The target is a bacterial bacteriocin-protection protein.

Target sequence: MEIKDGKEVVIAASAKEWRDWLEQNAGSATSVYLVIYNKNSGVKSVGYVESVEHALCFGWIDSKTIKRDEHSVYQTYTKRKPVSNWAKTNKERVVKMAELGLMRPQGQAMIDLAKQNGSWERLNDIDNEVIPADLQTALDKNEVAKQNFTAFSPSSRKLILYWISSAKRPETRAKRIQETIEKAALNLKAV

Starting minibinder: MKFTEEQKERKRKILEEYYDEISPESREAFEKFIETGDEDAMAKYLIDHPDDDAVELFRRIRR

Predicted structure:
Amino acid sequence: MEIKDGKEVVIAASAKEWRDWLEQNAGSATSVYLVIYNKNSGVKSVGYVESVEHALCFGWIDSKTIKRDEHSVYQTYTKRKPVSNWAKTNKERVVKMAELGLMRPQGQAMIDLAKQNGSWERLNDIDNEVIPADLQTALDKNEVAKQNFTAFSPSSRKLILYWISSAKRPETRAKRIQETIEKAALNLKAV
Amino acid sequence: MKFTEEQKERKRKILEEYYDEISPESREAFEKFIETGDEDAMAKYLIDHPDDDAVELFRRIRR
């Protein structure tokens, strides 16, 4: 068993091999590196999208990608945290896997937990372009920024709202709001 | 509005700085953004695939 930075390294030539690892180990392991080879390497490897789909079935999620060599990467996989937000793409993936009969109880439990604790719906405010009160107050104080922000495309406004919402610390959130206003006053997007 | 070849080259260098920090799916999305210049499509992708490193890359690459 290969180890990197205290984590097991998994090499899977196919989606089936990756899923077999998850069947055996997802309940006991906390984090692993999955090796994914570039398509032009000639090495058989599970693809990234399939690796995410199967991980979600077991309540796992991808995170950082780390270069392994010129032909491969380490894709980090961990158990989902109970309060992690659910992106639209991953919601669609778990619906697909459930329709295929591939969802496992561990994956379904994470979905049920997210619905119970609000994490499943948290990004809906972004889709509806709900302006949080602190950002609205800042926009109201700078009419040029407010006018320009309002004129940004829906996608641009949503990405800015997402960026502000993703700040984990209040001081980071305040800085992101400030930058949003400063850039919008110049007809520029913070993100 | 599509980028000039000079603009694309600058943006590819920025993408290289983050290449190992973002997912293979995100890499493909940024390559498409560089080729098309479609900021709205890229913004939608980032909302659907949350990743702070990818958002930071987008902040840099569109400059």
């Amino acid at each position: 068993m290969e180890i990197k930075d205290g984590k097991e390294v998994v090499i899977a030539a196919s989606a089936k091999e990756w899923r077999d690892w998850l069947e055996q180990n997802a309940g006991s392991a906390t984090s692993v590196y999955l090796v994914i080879y570039n398509k032009n390497s000639g090495v058989k490897s599970v693809g990234y999208v399939e690796s995410v789909e199967h991980a979600l079935c077991f309540g796992w999620i991808d995170s950082k990608t780390i270069k392994r060599d010129e032909h491969s990467v380490y894709q980090t996989y961990t158990k989902r945290k109970p309060v992690s937000n659910w992106a639209k793409t991953n919601k669609e993936r778990v619906v697909k896997m459930a329709e295929l009969g591939l969802m496992r109880p561990q994956g379904q439990a994470m979905i049920d937990l997210a619905k119970q604790n609000g994490s499943w719906e948290r990004l809906n405010d972004i889709d509806n372009e709900v302006i949080p009160a602190d950002l609205q107050t800042a926009l109201d104080k700078n009419e040029v920024a407010k006018q320009n922000f309002t004129a940004f495309s829906p996608s641009s406004r949503k990405l800015i709202l997402y960026w502000i919402s993703s700040a984990k610390r209040p001081e980071t959130r305040a800085k992101r709001i400030q930058e949003t206003i400063e850039k919008a006053a110049l007809n520029l997007k913070a993100v | 509005m599509k980028f000039t070849e000079e603009q694309k080259e600058r943006k590819r260098k920025i993408l290289e700085e983050y290449y190992d920090e973002i997912s293979p799916e995100s890499r493909e999305a940024f390559e498409k953004f560089i080729e098309t210049g479609d900021e709205d499509a890229m913004a939608k992708y980032l909302i659907d695939h949350p990743d702070d490193d990818a958002v930071e890359l987008f902040r840099r690459i569109r400059r």

Every structure described here, and every gain, loss or lack of change in binding, is a computed estimate rather than a measurement.

The first step, Asp20→Glu in the binder's first helix, is predicted to strengthen binding. Aspartate rests against target Lys67, whereas glutamate lies against target Ile66 and forms a main-chain hydrogen bond with the backbone of target Thr65. The charge is unchanged, so the extra length may let this segment settle against the target's strand. Although binder Asp53 loses its salt bridge to target Lys64, this design becomes the template, the best so far, on which new swaps are made.

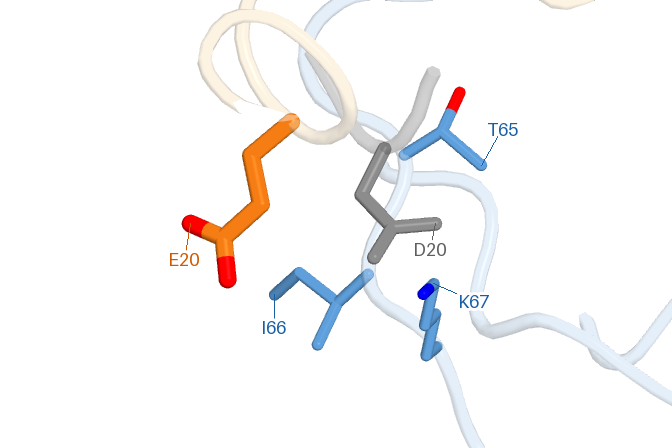
Asp20→Glu, with the old side chain in gray, the new one in orange, and target Thr65, Ile66 and Lys67 in blue. Dashes in these pictures mark polar contacts in a single prediction; some don't hold up in repeat predictions, and the text doesn't count them.

Asp51→Pro, in the loop before the binder's fourth helix, is predicted to weaken binding. Both residues only graze target Tyr162, and the small rearrangement of nearby backbone hydrogen bonds offers no clear explanation. Proline may restrict the loop unfavorably.

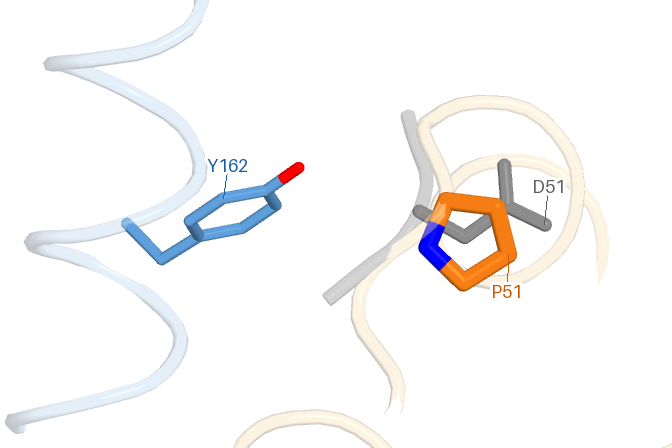
Asp51→Pro beside target Tyr162.

Pairing Asp40→Gln with Asp48→Glu in the third helix greatly weakens predicted binding. Binder Asp40 hydrogen-bonds to target Ser153 and Ser156 and forms a salt bridge with target Lys189, while neutral glutamine merely brushes Ser153. Binder residue 48 keeps its backbone hydrogen bond to target Thr89. The lost carboxylate at position 40 is therefore the likelier cause, though neither swap is tested alone.

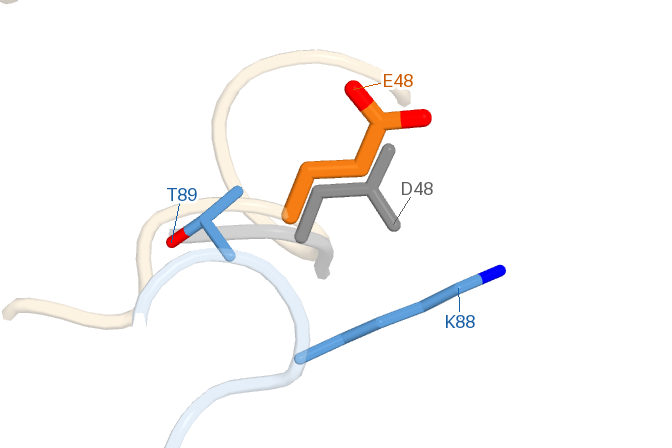
Asp48→Glu with target Lys88 and Thr89.

The next step combines Asp51→Ile and Asp52→Asn, where the loop enters the fourth helix, and binding is expected to weaken. Neither new residue keeps a steady contact with the target. Binder Asp52 hydrogen-bonds to target Tyr162 in the template, and an amide may be a poorer partner there than a charged carboxylate, but the isoleucine could also contribute.

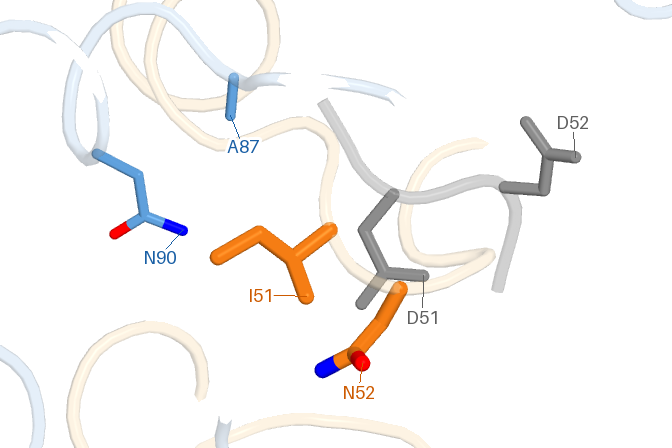
Asp51→Ile and Asp52→Asn near target Ala87 and Asn90, with the old binder laid onto the new pose.

Glu21→Ser in the first helix, together with Lys44→Phe in the third, is predicted to weaken binding. Serine gives up a marginal contact with target Lys64, and phenylalanine, like the lysine before it, hardly reaches target Ser155. These faint contacts do not explain the result, although the new ring appears to find little to lie against.

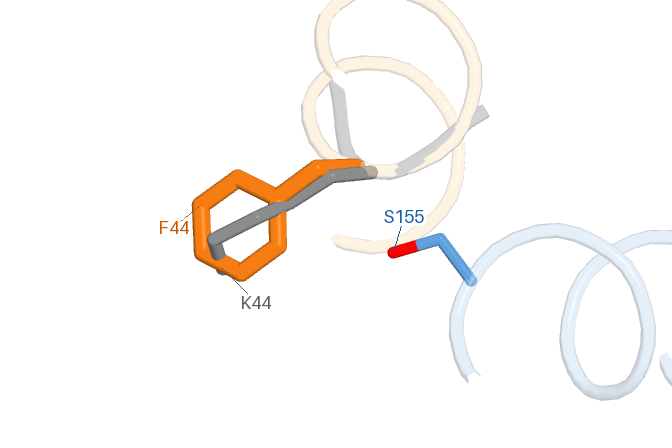
Lys44→Phe near target Ser155.

With Arg59→Leu and Arg62→Lys in the fourth helix, modelled binding weakens. Leucine preserves the contacts with target Trp163 and Val191, but cannot reproduce arginine's salt bridge to target Glu179 or its hydrogen bond to the backbone of target Ala190. Lysine still touches Val191 and bonds to its backbone, while losing contact with target Lys189. The pair suggests that this patch rewards arginine's combination of a long nonpolar stem and a charged tip.

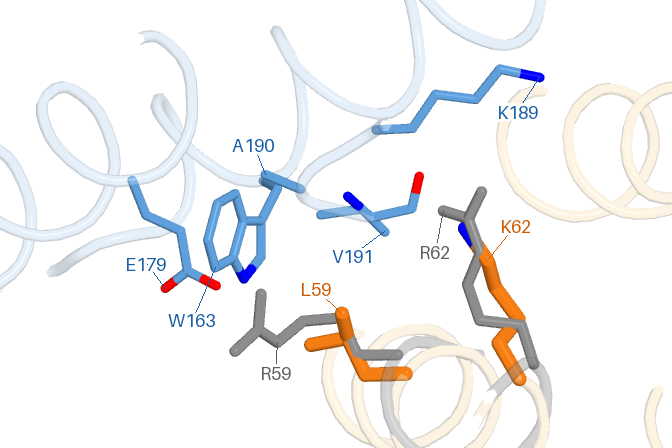
Arg59→Leu and Arg62→Lys among target Trp163, Glu179, Lys189, Ala190 and Val191.

Ala43→Ile in the third helix and Arg62→Ile in the fourth are predicted to weaken binding sharply. The larger residue at binder position 43 keeps its contact with target Ser155 and reaches target Leu159, but binder Asp40 loses its hydrogen bond to target Ser153. At position 62, isoleucine cannot bond to the backbone of target Val191 and scarcely meets that residue. Crowding at one site, a lost anchor at the other, or both could be responsible.

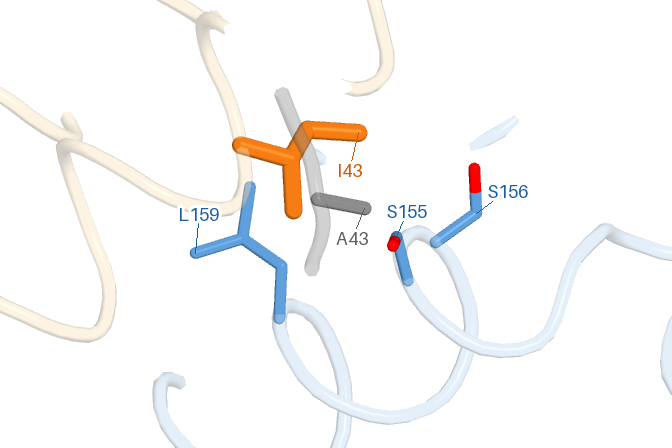
Ala43→Ile with target Ser155, Ser156 and Leu159.

Tyr19→Glu in the first helix and Ser23→Arg in the following loop together weaken computed binding. Each gains a salt bridge, glutamate with target Lys67 and arginine with target Asp62. In exchange, the binder gives up an aromatic ring lying across target Thr65, Ile66 and Lys67, the contacts of its residues 23 and 24 with target Tyr48, and the backbone hydrogen bond of its Glu20. Close fit seems to matter more here than added charge pairs.

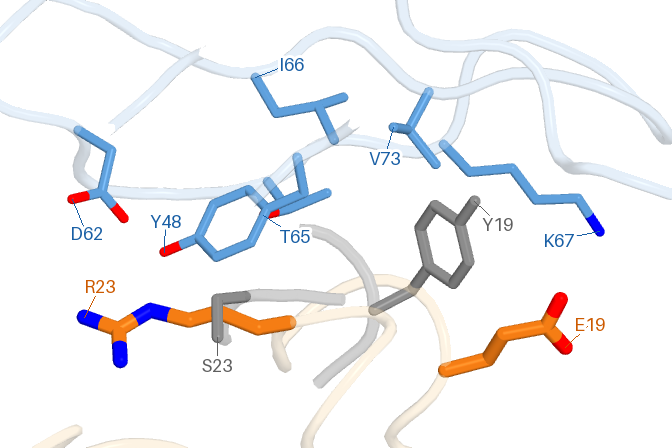
Tyr19→Glu and Ser23→Arg with target Tyr48, Asp62, Thr65, Ile66, Lys67 and Val73.

On its own, Ser23→Ala is predicted to weaken binding. Alanine sits against target Tyr48 just as serine does, so the contacts leave the loss unexplained. One possibility is that the small, polar serine helps shape the turn into the binder's second helix.

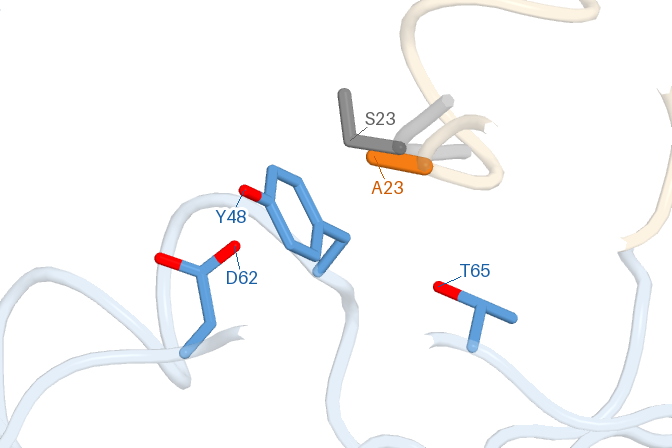
Ser23→Ala near target Tyr48, Asp62 and Thr65.

A step joining Pro24→Asn in the second helix to Arg62→Asp in the fourth yields weaker predicted binding. Proline nestles against target Tyr48 and Thr65, whereas asparagine only skims target Thr65 and Val73. The aspartate removes a positive charge close to target Lys189, yet makes no lasting contact of its own, perhaps because it is too short. Binder Glu25 also loses its salt bridge to target Arg93, and the cost cannot be divided between the swaps.

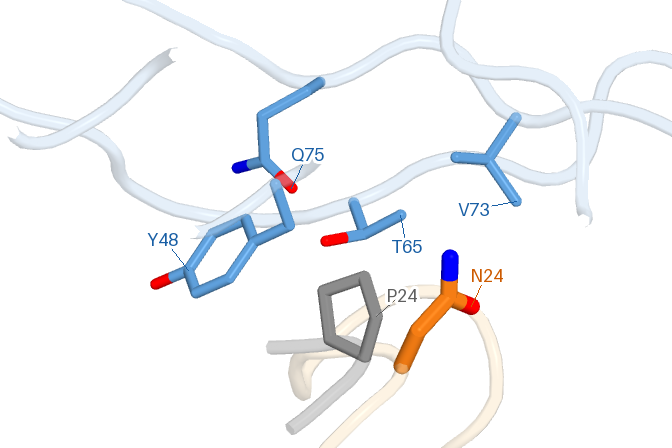
Pro24→Asn with target Tyr48, Thr65, Val73 and Gln75.

Glu25→Tyr and Leu46→Phe, in the second and third helices, are expected to weaken binding by a wide margin. The rings keep their predecessors' neighbors, target Tyr48 and Leu159 respectively, but tyrosine forfeits the salt bridge to target Arg93. Binder Glu20 also loses its hold on target Thr65 and Ile66, which suggests that the added bulk may shift the binder.

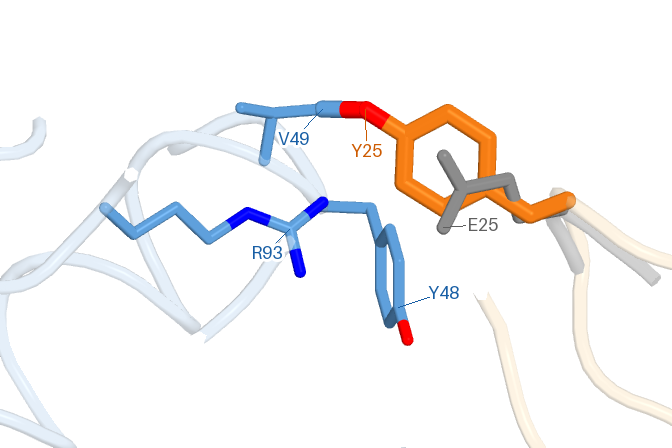
Glu25→Tyr beside target Tyr48, Val49 and Arg93.

Tyr19→Phe in the first helix and Ile47→Val in the third are predicted to strengthen binding. Phenylalanine retains the contacts with target Thr65, Ile66 and Lys67 and adds target Val73, while the smaller valine still meets target Lys158 and Leu159. A ring without its hydroxyl may suit the nonpolar surface of these strands better, though neither swap can be credited alone. Binder Asp48 loses its backbone hydrogen bond to target Thr89, and both swaps join Glu20 in the template.

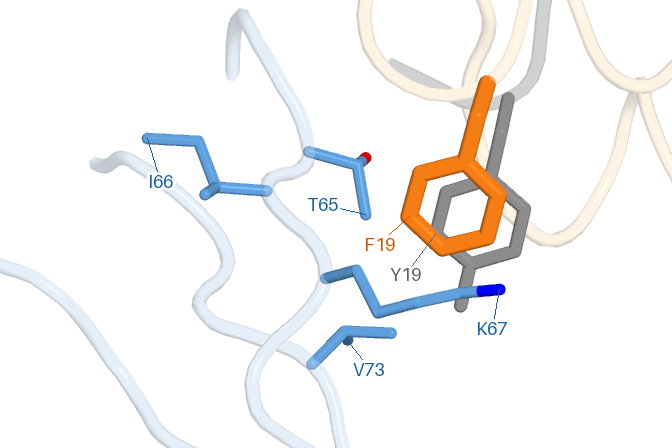
Tyr19→Phe with target Thr65, Ile66, Lys67 and Val73.

Glu21→Asp in the first helix leaves predicted binding essentially unchanged. In the current template, binder Glu21 forms a salt bridge with target Lys64, and aspartate does the same. The flexible lysine can presumably reach either acid. The template keeps glutamate.

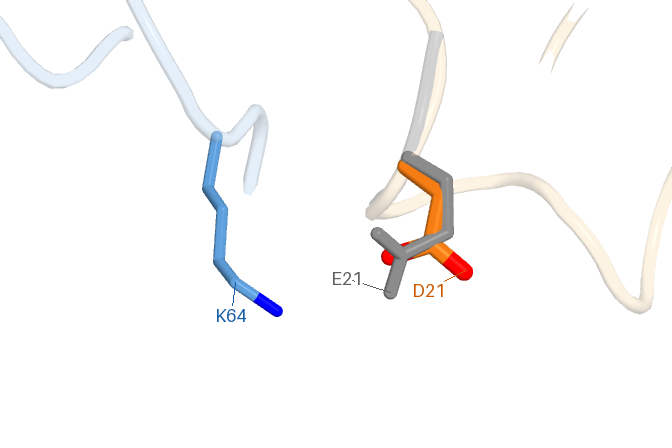
Glu21→Asp beside target Lys64.

The loop swap Asp51→Thr is computed to be about neutral and is not carried forward. Either side chain makes only glancing contact with target Tyr162. Elsewhere, hydrogen bonds gained with target Thr89 may offset those lost with target Ser156 and Val191.

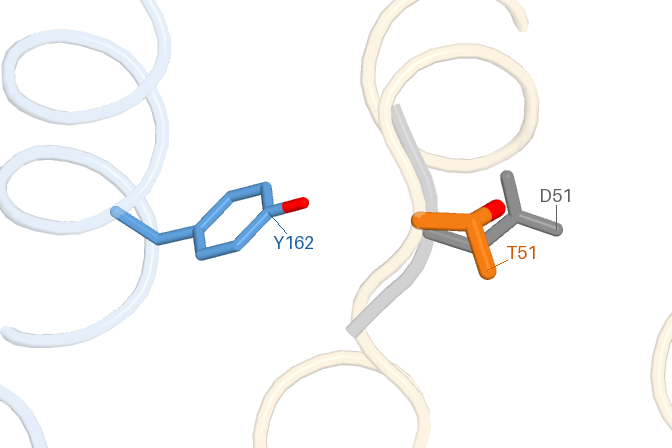
Asp51→Thr near target Tyr162.

Glu25→Gln in the second helix is predicted to weaken binding. Glutamine has nearly the same shape and still rests on target Tyr48, but the salt bridge to target Arg93 becomes an ordinary hydrogen bond. With no other contact changing, the negative charge itself appears to matter, in keeping with the earlier step that put tyrosine here.

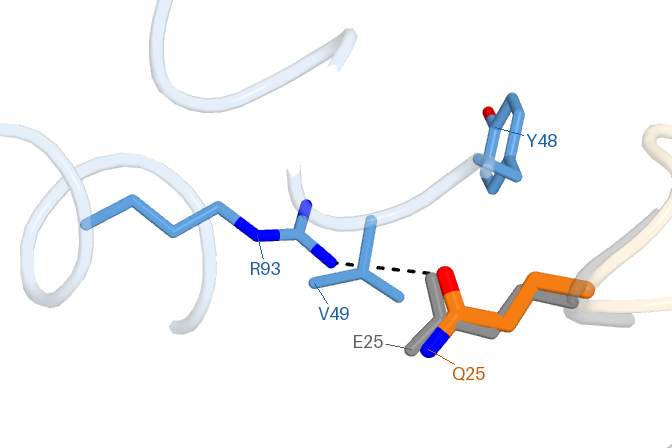
Glu25→Gln with target Tyr48, Val49 and Arg93.

The best design overall carries Asp20→Glu, Tyr19→Phe and Ile47→Val. Its interface is modelled with confidence, and it is predicted to bind far better than the starting minibinder.

Final sequence: MKFTEEQKERKRKILEEYFEEISPESREAFEKFIETGDEDAMAKYLVDHPDDDAVELFRRIRR

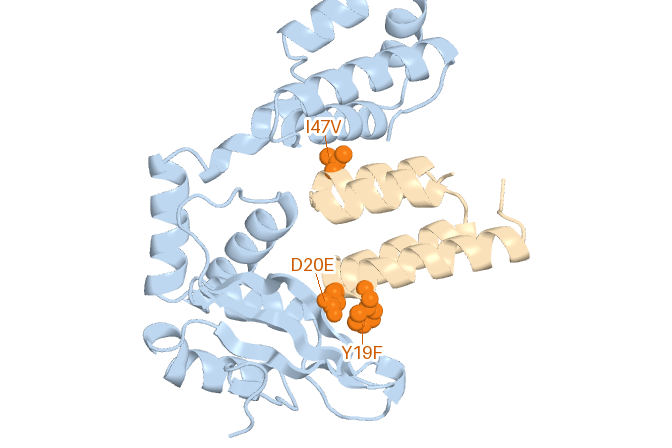
The whole final complex, with the target in pale blue, the binder in pale orange, and the side chains that differ from the start as orange spheres.

Along the target's strands, the predictions favor a binder with a nonpolar aromatic ring at position 19, glutamate at 20, and an acid of either length at 21 facing target Lys64. Around target Tyr48, they favor keeping binder Ser23 and Pro24, with a negative charge at 25 for target Arg93. Against the target helix bearing Leu159, Tyr162 and Trp163, the best design presents modest aliphatic side chains at 43, 46 and 47, along with Val55 and Phe58, which are untested. Polar binder residues border this patch: Asp40 for target Ser153, Ser156 and Lys189, Asp52 for target Tyr162, and arginines at 59 and 62 for target Glu179 and the backbone at the end of the target chain.

The predictions argue against neutralizing the binder's acids at 25, 40 and 52, replacing those arginines, adding bulk at 43 or 46, placing proline at 51, or trading the snug contacts at 19 and 23 for salt bridges. Of these preferences, those at binder positions 20, 21, 23, 25 and 51 have support from single swaps, while the rest are inferred from pairs and are less certain.